A tryptophan sat among the valines and a phenylalanine of one helix in the target, RNA polymerase subunit sigma-70 from Pseudomonadota. The starting minibinder had 63 residues in two helices. None of these binders was made or assayed; every structure and binding effect was predicted.

Target sequence: MTLRKAKTELTDDAHIRLQAAIPALRRYARVLTRDPSQADDLVQDCLERALTRLHQVRGQSDLRAWLFTIAHRLNVNHWRRFRRVVSWGETTPPEPLQEAGQIPHLEWQEVVHAFGRLSDDHRQIMMLVGVEGLQYGVVAEILDLPIGTVMSRLSRARAALHSLVEHEERPTLRRVK

Starting binder: DFERRYEAIERRYKEARRRLEESDDDDDEDDVFLLYAILYWNVRLFRMKRRYERERRRRRRRR

Predicted starting complex, target first:
């Protein structure tokens, strides 16, 4: 009884931890696919694989990195032969909520647009580090990159986002001089 | 001055991240606002840090 009860409790705990990571997985999938429908498919595929492999995460408290690794590998193998066919998920920014009213509407739209124009590599690194707050070593494992590459890519991604925001702020009419 | 402004923005960035991590809501609209707010504050922090480092370099050359 004790051994079976401990195994059952570990399995239930892993399912709870898996469910807790689903929102983060959806956010990452949207970054990877640039399309909500494809993101839902990627999430489903990732969860199906995760459920058959829950034993691999015995003792892990945060399953985000593990799920992101699965999602990254599936996205690479799933291959995006028509990657340019997938329209951006950037046609219309979501309407600001009350909280967004603390950010100037113009700057909000500029950031949303600029993030959508980042390269796939820059979007991923901004998401994993800037949004999800993962340590550089963890991100290096997810992306299968040297940690120095993660650090340099993050620096370039931040600079690229900043540059894109500045270009969105440029006046369209410049005949006044 | 710089330190005070930077800490204020960093606090907003950390608060937005905390709220996103604590969200159990199936409502994706709130998560989307928090995501872009985090990105916005990240750009603000990066911009301020670059400006600060540029000013530090300039002052060092004059001495």
């Amino acid at each position: 009884m004790t051994l079976r009860k401990a195994k059952t409790e570990l399995t239930d705990d892993a399912h709870i931890r898996l469910q807790a990571a689903i929102p983060a997985l959806r956010r990452y999938a949207r970054v990877l696919t640039r399309d909500p429908s494809q993101a839902d498919d990627l999430v489903q595929d990732c969860l199906e694989r995760a459920l058959t492999r829950l034993h691999q995460v015995r003792g892990q408290s945060d399953l985000r990195a593990w799920l992101f690794t699965i999602a990254h590998r599936l996205n690479v193998n799933h291959w995006r032969r028509f990657r340019r066919v997938v329209s951006w998920g950037e046609t219309t920014p979501p309407e600001p909520l009350q909280e967004a009213g603390q950010i100037p509407h113009l700057e909000w739209q500029e950031v949303v647009h600029a993030f959508g124009r980042l390269s796939d590599d820059h979007r991923q690194i901004m998401m994993l580090v800037g949004v999800e707050g993962l340590q550089y070593g963890v991100v290096a494992e997810i992306l299968d990159l040297p940690i120095g590459t993660v650090m340099s890519r993050l620096s370039r991604a931040r600079a690229a986002l900043h540059s894109l925001v500045e270009h969105e702020e440029r006046p369209t009419l410049r005949r006044v001089k | 001055d710089f330190e005070r402004r930077y800490e204020a923005i960093e606090r907003r960035y950390k608060e937005a991240r905390r709220r996103l991590e604590e969200s159990d809501d199936d409502d994706d609209e709130d998560d989307v606002f928090l995501l872009y707010a985090i990105l916005y504050w990240n750009v603000r922090l990066f911009r301020m840090k670059r400006r600060y480092e540029r000013e530090r370099r300039r002052r060092r050359r004059r001495r």

That tryptophan, target W108, lay against F33 and Y36 of binder helix 2, while Y13 and R17 of binder helix 1 hydrogen-bonded to the target backbone at G130 and V131, respectively. Each mutant was compared with its parent, the best design up to that point.

## Mutant 1: D30V

The helix 2 swap D30V was expected to leave affinity about the same. The aspartate had no stable partner, and valine only grazed target L97, probably too lightly to matter. The parent was kept.

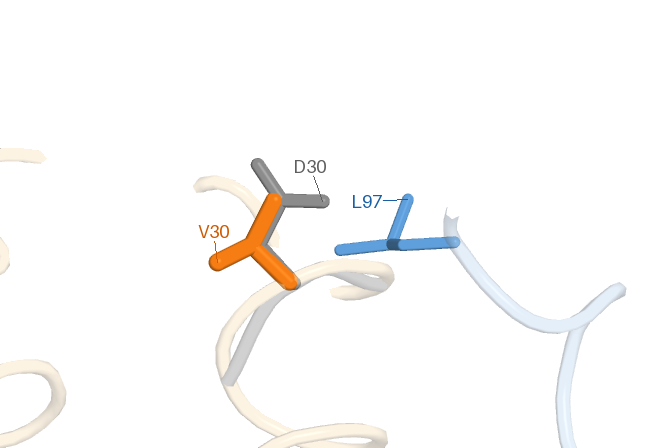
D30V beside target L97, with the old side chain gray, the new one orange and the target blue. In every panel, a dashed line is a polar contact in that particular model; the text goes by what most predictions agree on, which may be fewer bonds.

## Mutant 2: R17D, F33I, R50L

Together, R17D, F33I and R50L were expected to reduce affinity. In the parent, R17 bonded to the backbone of target V131, F33 rested against target P94, A100 and W108, and R50 was unengaged. Disturbing those contacts may have hurt, but the mutant could not be placed reliably.

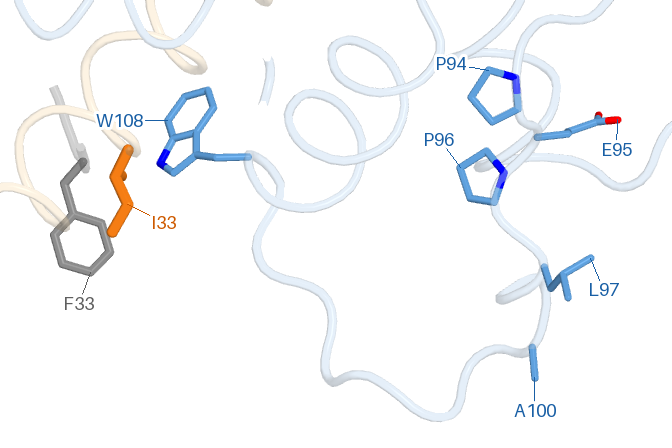
F33I near target P94, A100 and W108.

## Mutant 3: R12D, E21R

Reversing two helix 1 charges, R12D and E21R, left predicted affinity essentially unchanged. Binder R12 had only brushed target Q102, and binder E21 had no lasting contact, so there was perhaps little to lose. The mutant's placement was uncertain, and the parent stayed.

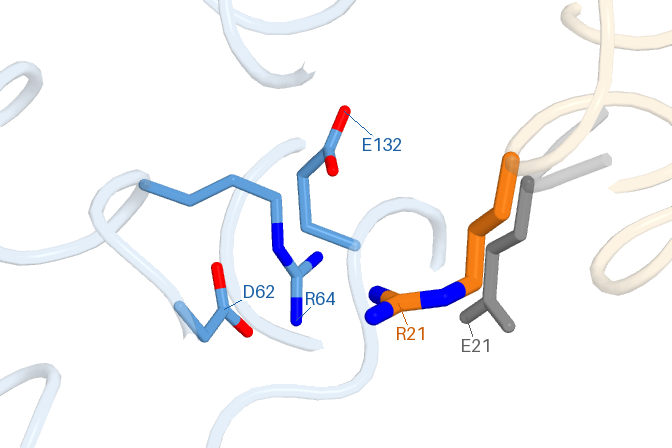
E21R with target D62, R64 and E132.

## Mutant 4: N42Q

N42Q, in helix 2, was expected to enhance affinity. The asparagine had scarcely reached target M126, G130 and R158. Glutamine, one methylene longer, lay against G130 and hydrogen-bonded to its backbone, suggesting that the amide had needed more reach. Elsewhere, binder D31 gained a salt bridge to target R27, and binder V43 traded target H162 for V165. This mutant became the parent.

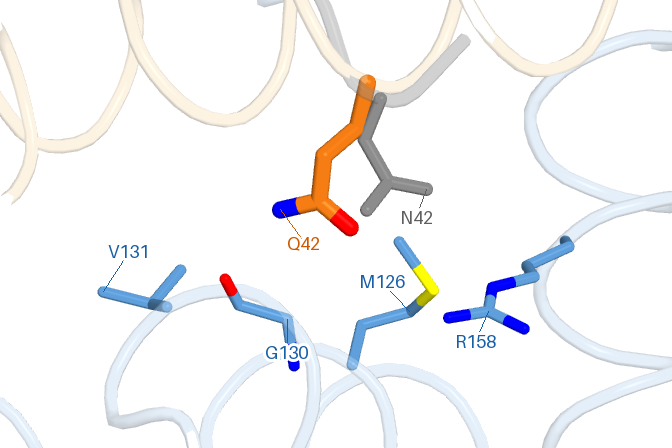
N42Q among target M126, G130, V131 and R158.

## Mutant 5: F33L

Reduced affinity was expected from F33L in helix 2. The parent's ring leaned on target P96 and W108, both natural partners for an aromatic face. Leucine may have covered them less well in this parent, though no dependable model of the complex emerged.

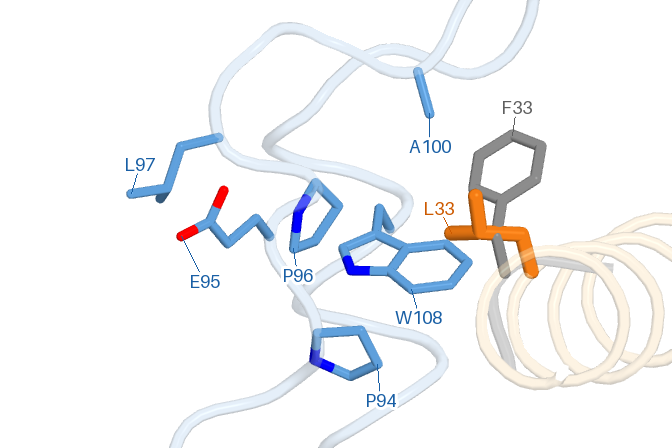
F33L near target P94, P96 and W108.

## Mutant 6: Q42R, R47L

The helix 2 pair Q42R and R47L was expected to reduce affinity. Both original residues made hydrogen bonds, Q42 to the backbone of target G130 and R47 to target H162. A leucine side chain cannot make such a bond, and arginine may have been too long for the glutamine's place. With the binding geometry unresolved, either could have been responsible.

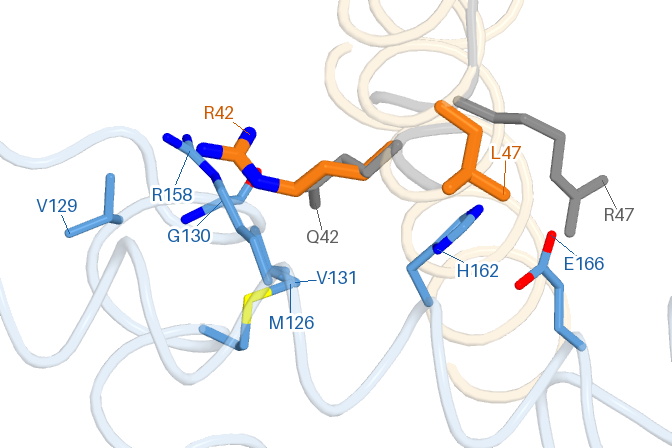
R47L and Q42R laid onto the parent's pose, near target G130, R158 and H162.

## Mutant 7: R12I, Y36I

With R12I and Y36I, predicted affinity fell. Binder R12 had no regular partner, whereas binder Y36 nestled against target W108, V112 and F115. That made the lost ring the likelier cause in this parent, but the swaps were not separated and the new contacts were uncertain.

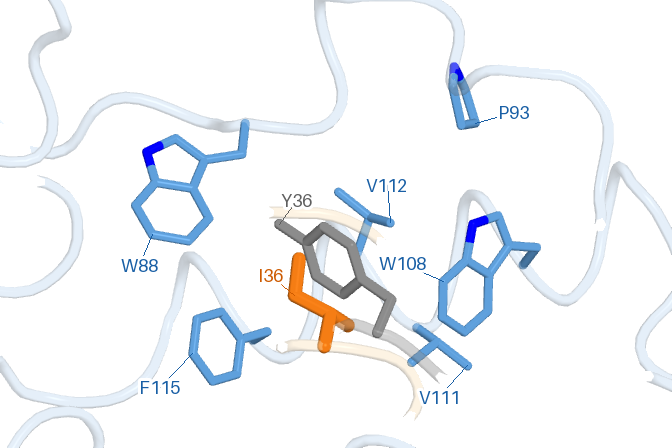
Y36I facing target W108, V112 and F115.

## Mutant 8: Y36R, R47M

Combining Y36R with R47M was expected to reduce affinity. The first put a charge where tyrosine had met the target's nonpolar W108, V112 and F115; the second removed the side chain bonded to target H162. Both were plausible costs, although no trustworthy pose showed them.

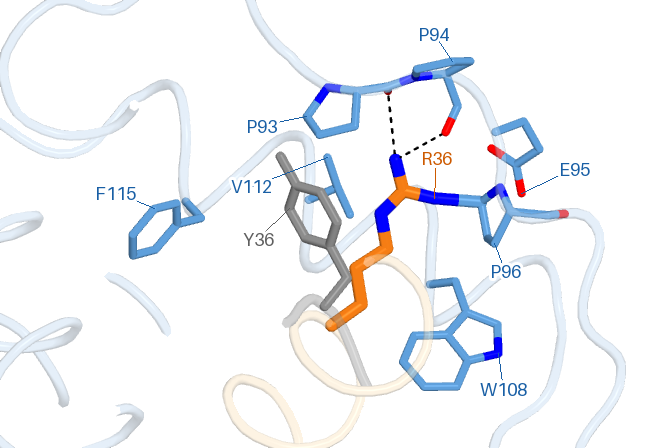
Y36R near target P94, W108, V112 and F115.

## Mutant 9: R12M, Y13F, D31G

Little change in affinity was expected from R12M, Y13F and D31G. Methionine skimmed target Q102, phenylalanine lacked the hydroxyl for the bond to target G130, and glycine gave up the salt bridge to target R27. Those polar contacts seemed dispensable, unless the swaps offset one another. None was carried forward.

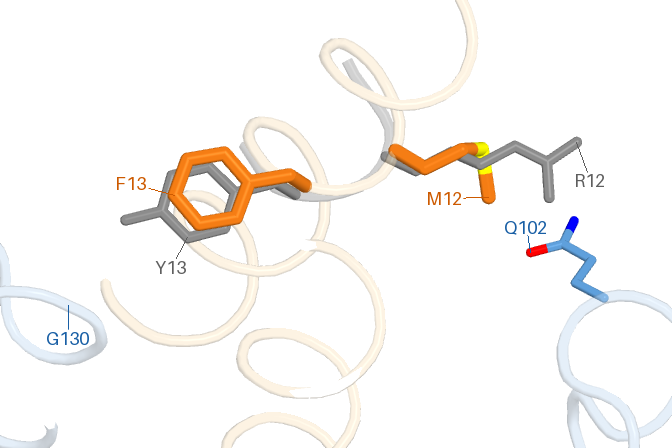
Y13F and R12M with target G130 and Q102.

## Mutant 10: D28E

Lengthening a helix 2 acid, D28E, was predicted to be roughly neutral for affinity. Aspartate had formed salt bridges with target R26 and R30; glutamate paired only with the latter and lay along it. Binder R19 also picked up a salt bridge to target E99, so gains and losses may have cancelled. The parent remained.

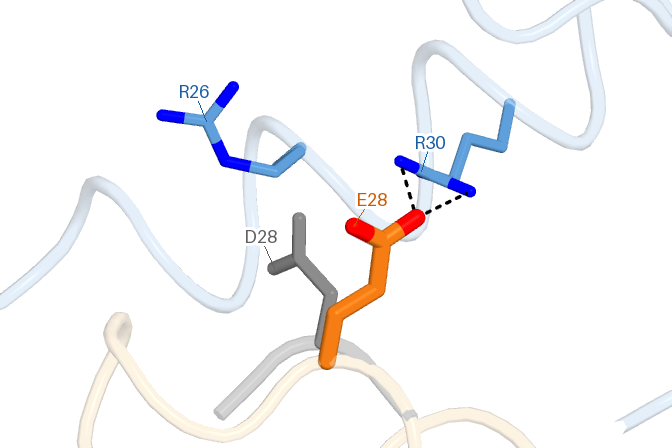
D28E beside target R26 and R30.

## Mutant 11: F33G, F46P, R47Y

F33G, F46P and R47Y were together expected to reduce affinity greatly. In the parent, F33 met target P96 and W108, F46 met target R158, A159 and H162, and R47 bonded to that same histidine. Besides removing contact surface, glycine and proline could have destabilized helix 2 itself. The mutant had no convincing bound arrangement.

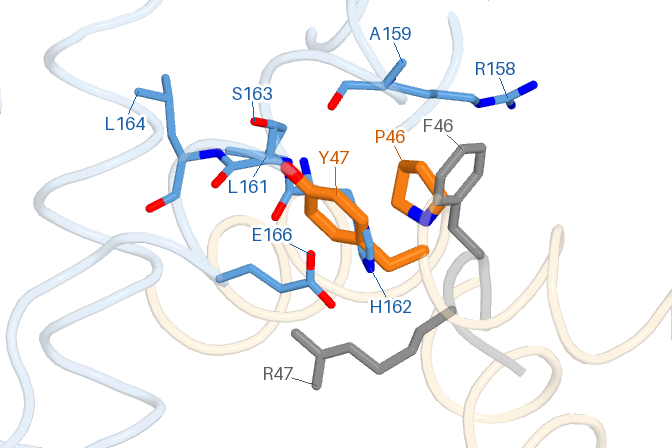
R47Y and F46P laid onto the parent's pose, near target R158, A159 and H162.

## Mutant 12: D30R

Enhanced affinity was expected from D30R. Where aspartate had been idle, the binder's new arginine lay against target L97, which binder F33 now contacted too. No salt bridge appeared. Since valine here had made little difference, the benefit probably came from the reach of arginine's long aliphatic stem more than from removing the acid. This mutant became the parent.

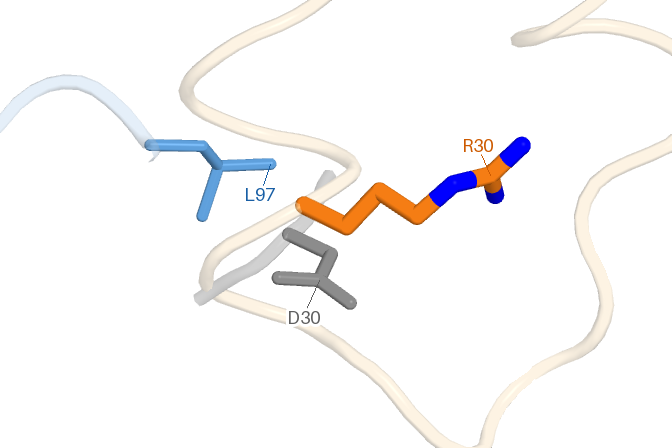
D30R beside target L97.

## Mutant 13: L35S, L39I

The helix 2 swaps L35S and L39I were expected to enhance affinity. Binder L35 had pressed against target R27 and M127, which serine merely brushed, while isoleucine kept L39's contacts with target F115 and V131. Binder D31, V32 and Y36 gained packing against target R27, R30 and V31, respectively. Meanwhile, binder Y13 lost its bond to target G130, and binder F46 left target R158 and A159.

The smaller serine may have let the start of the helix settle closer, but these mixed changes did not clearly explain the gain. Both swaps passed into the new parent.

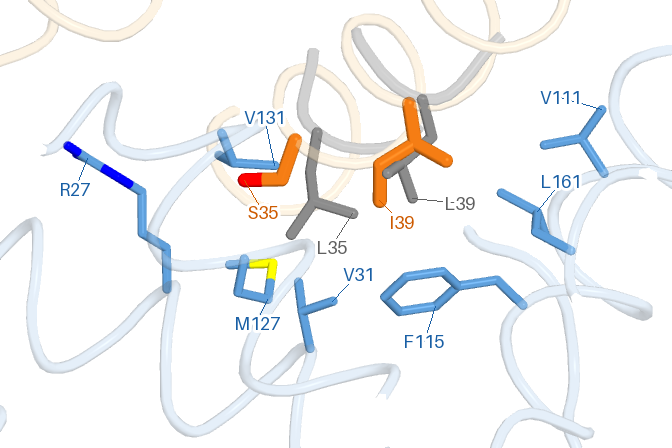
L39I and L35S among target R27, F115, M127 and V131.

## Mutant 14: A16L, E29D, A37L

A16L, E29D and A37L were expected to reduce affinity. Binder position 16 stayed unengaged, position 29 went from grazing target L97 to a salt bridge with target R30, and L37 met target I103 and W108 more fully than alanine had. Binder Y13 even recovered its bond to target G130. The contacts did not account for the outcome.

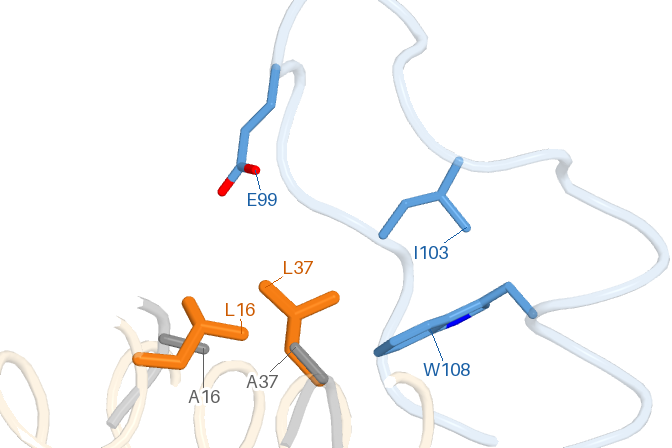
A37L and A16L with target E99, I103 and W108.

## Mutant 15: Y13W

After Y13W in helix 1, predicted affinity hardly moved. Tyrosine had only a glancing contact with target G130, and tryptophan had none that persisted. Binder R17 gained a bond to that glycine's backbone while binder Q42 lost its packing there, apparently an even trade. The parent was retained.

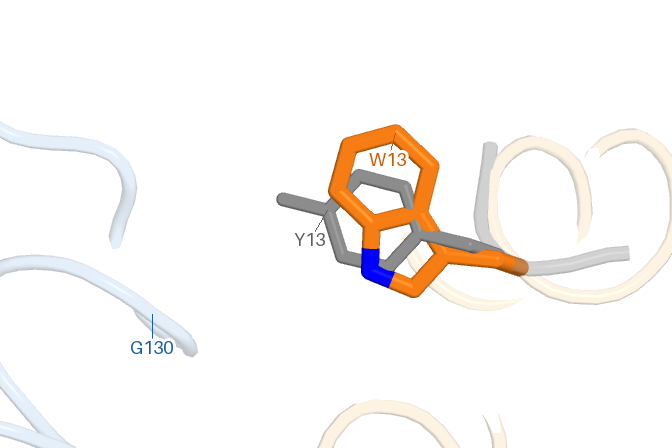
Y13W near target G130.

## Mutant 16: R17S, R50E

Replacing two arginines, R17S and R50E, was expected to reduce affinity. Binder R17 had bonded to the backbone of target V131, and in this parent R50 formed a salt bridge with target E166. Neither replacement held a contact, and the binder shifted. Serine was presumably too short, and glutamate had the wrong charge for E166, though their shares of the loss were unknown.

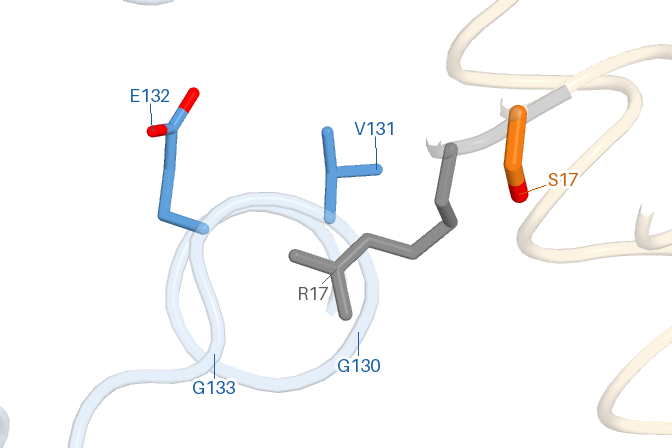
R17S near target G130, V131 and E132.

## Mutant 17: K14R, F33L, Y36I

The combination of K14R, F33L and Y36I was expected to enhance affinity. Binder position 14 made no stable contact before or after. F33 had met target P96 and W108, whereas leucine met P94, W108 and V112. Isoleucine retained target W108 and F115 but gave up the tyrosine's contacts with V31, P94 and V112. The binder shifted, bringing its V32 onto target W88 and letting its R17 bond to target G130, though its D28 moved near the like-charged target D40.

F33L alone and Y36I with R12I had both lowered predicted affinity earlier. Shrinking both rings, a helical turn apart, may have allowed a fit that shrinking one could not, but the intervening swaps or K14R could also have mattered. This mutant became the parent.

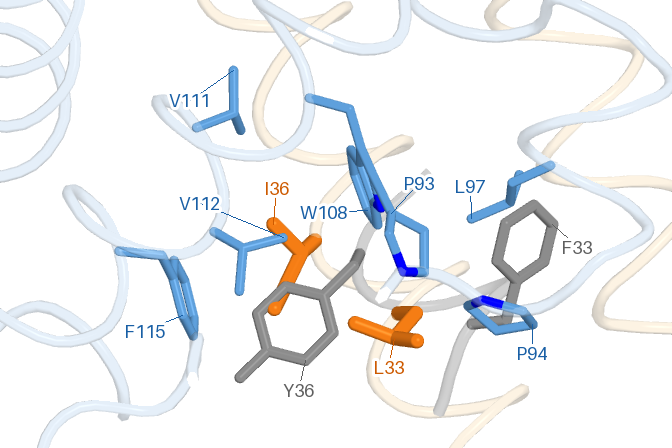
F33L and Y36I among target P94, W108, V112 and F115.

## Mutant 18: R44K, F46H

No appreciable change in affinity was expected from R44K and F46H in helix 2. Lysine lost the arginine's salt bridge to target E107, and binder Y40 stopped resting against that glutamate, while binder position 46 remained free. The bridge apparently contributed little, and the parent stayed.

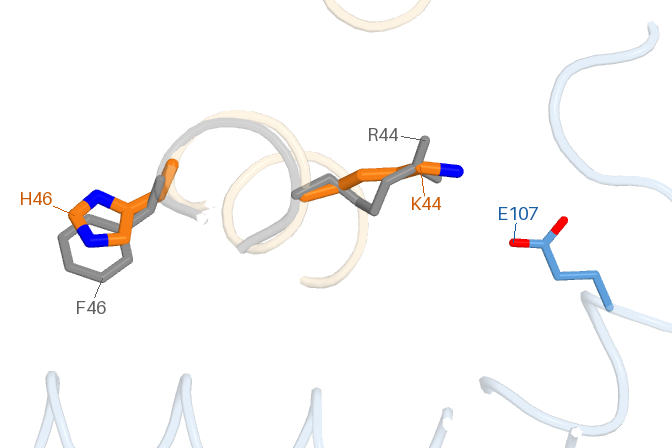
R44K and F46H with target E107.

## The resulting binder

Mutant 17 was the best design overall, with a confidently modelled interface. Together, its swaps K14R, D30R, F33L, L35S, Y36I, L39I and N42Q were expected to enhance affinity greatly over the start.

Final binder: DFERRYEAIERRYREARRRLEESDDDDDERDVLLSIAIIYWQVRLFRMKRRYERERRRRRRRR

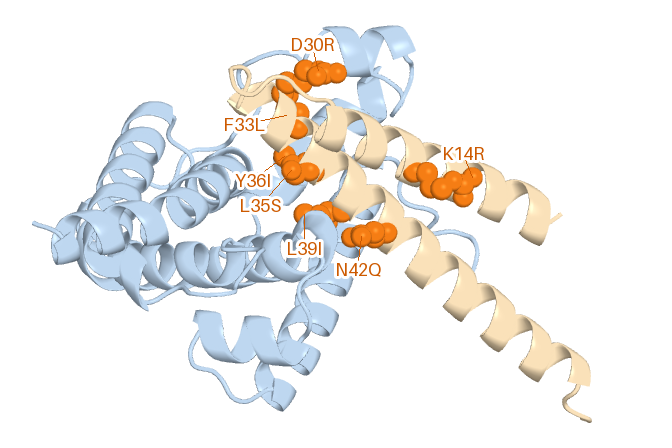
The whole final complex, with the target pale blue, the binder pale orange and side chains that differ from the start as orange spheres.

The predictions favored a nonpolar stripe at binder positions 33, 36 and 39, facing target W108, V112, F115 and V131. Leucine at 33 and isoleucine at 36 served well when introduced together, in a parent already carrying a small serine at 35 and isoleucine at 39. The clearest individual preferences were glutamine at binder 42, reaching the backbone of target G130, and a long arginine at binder 30, which finally lay against target P94 and P96.

Around that core, the favored binders kept R17 for the target's G130 and V131 backbone, Y40 for target E107 and R47 for target H162, although none was varied alone. The predictions disfavored combinations that replaced binder R17 or R47, placed a charge at 36, or put glycine at 33 with proline at 46, and extra contacts alone did not guarantee better predicted affinity.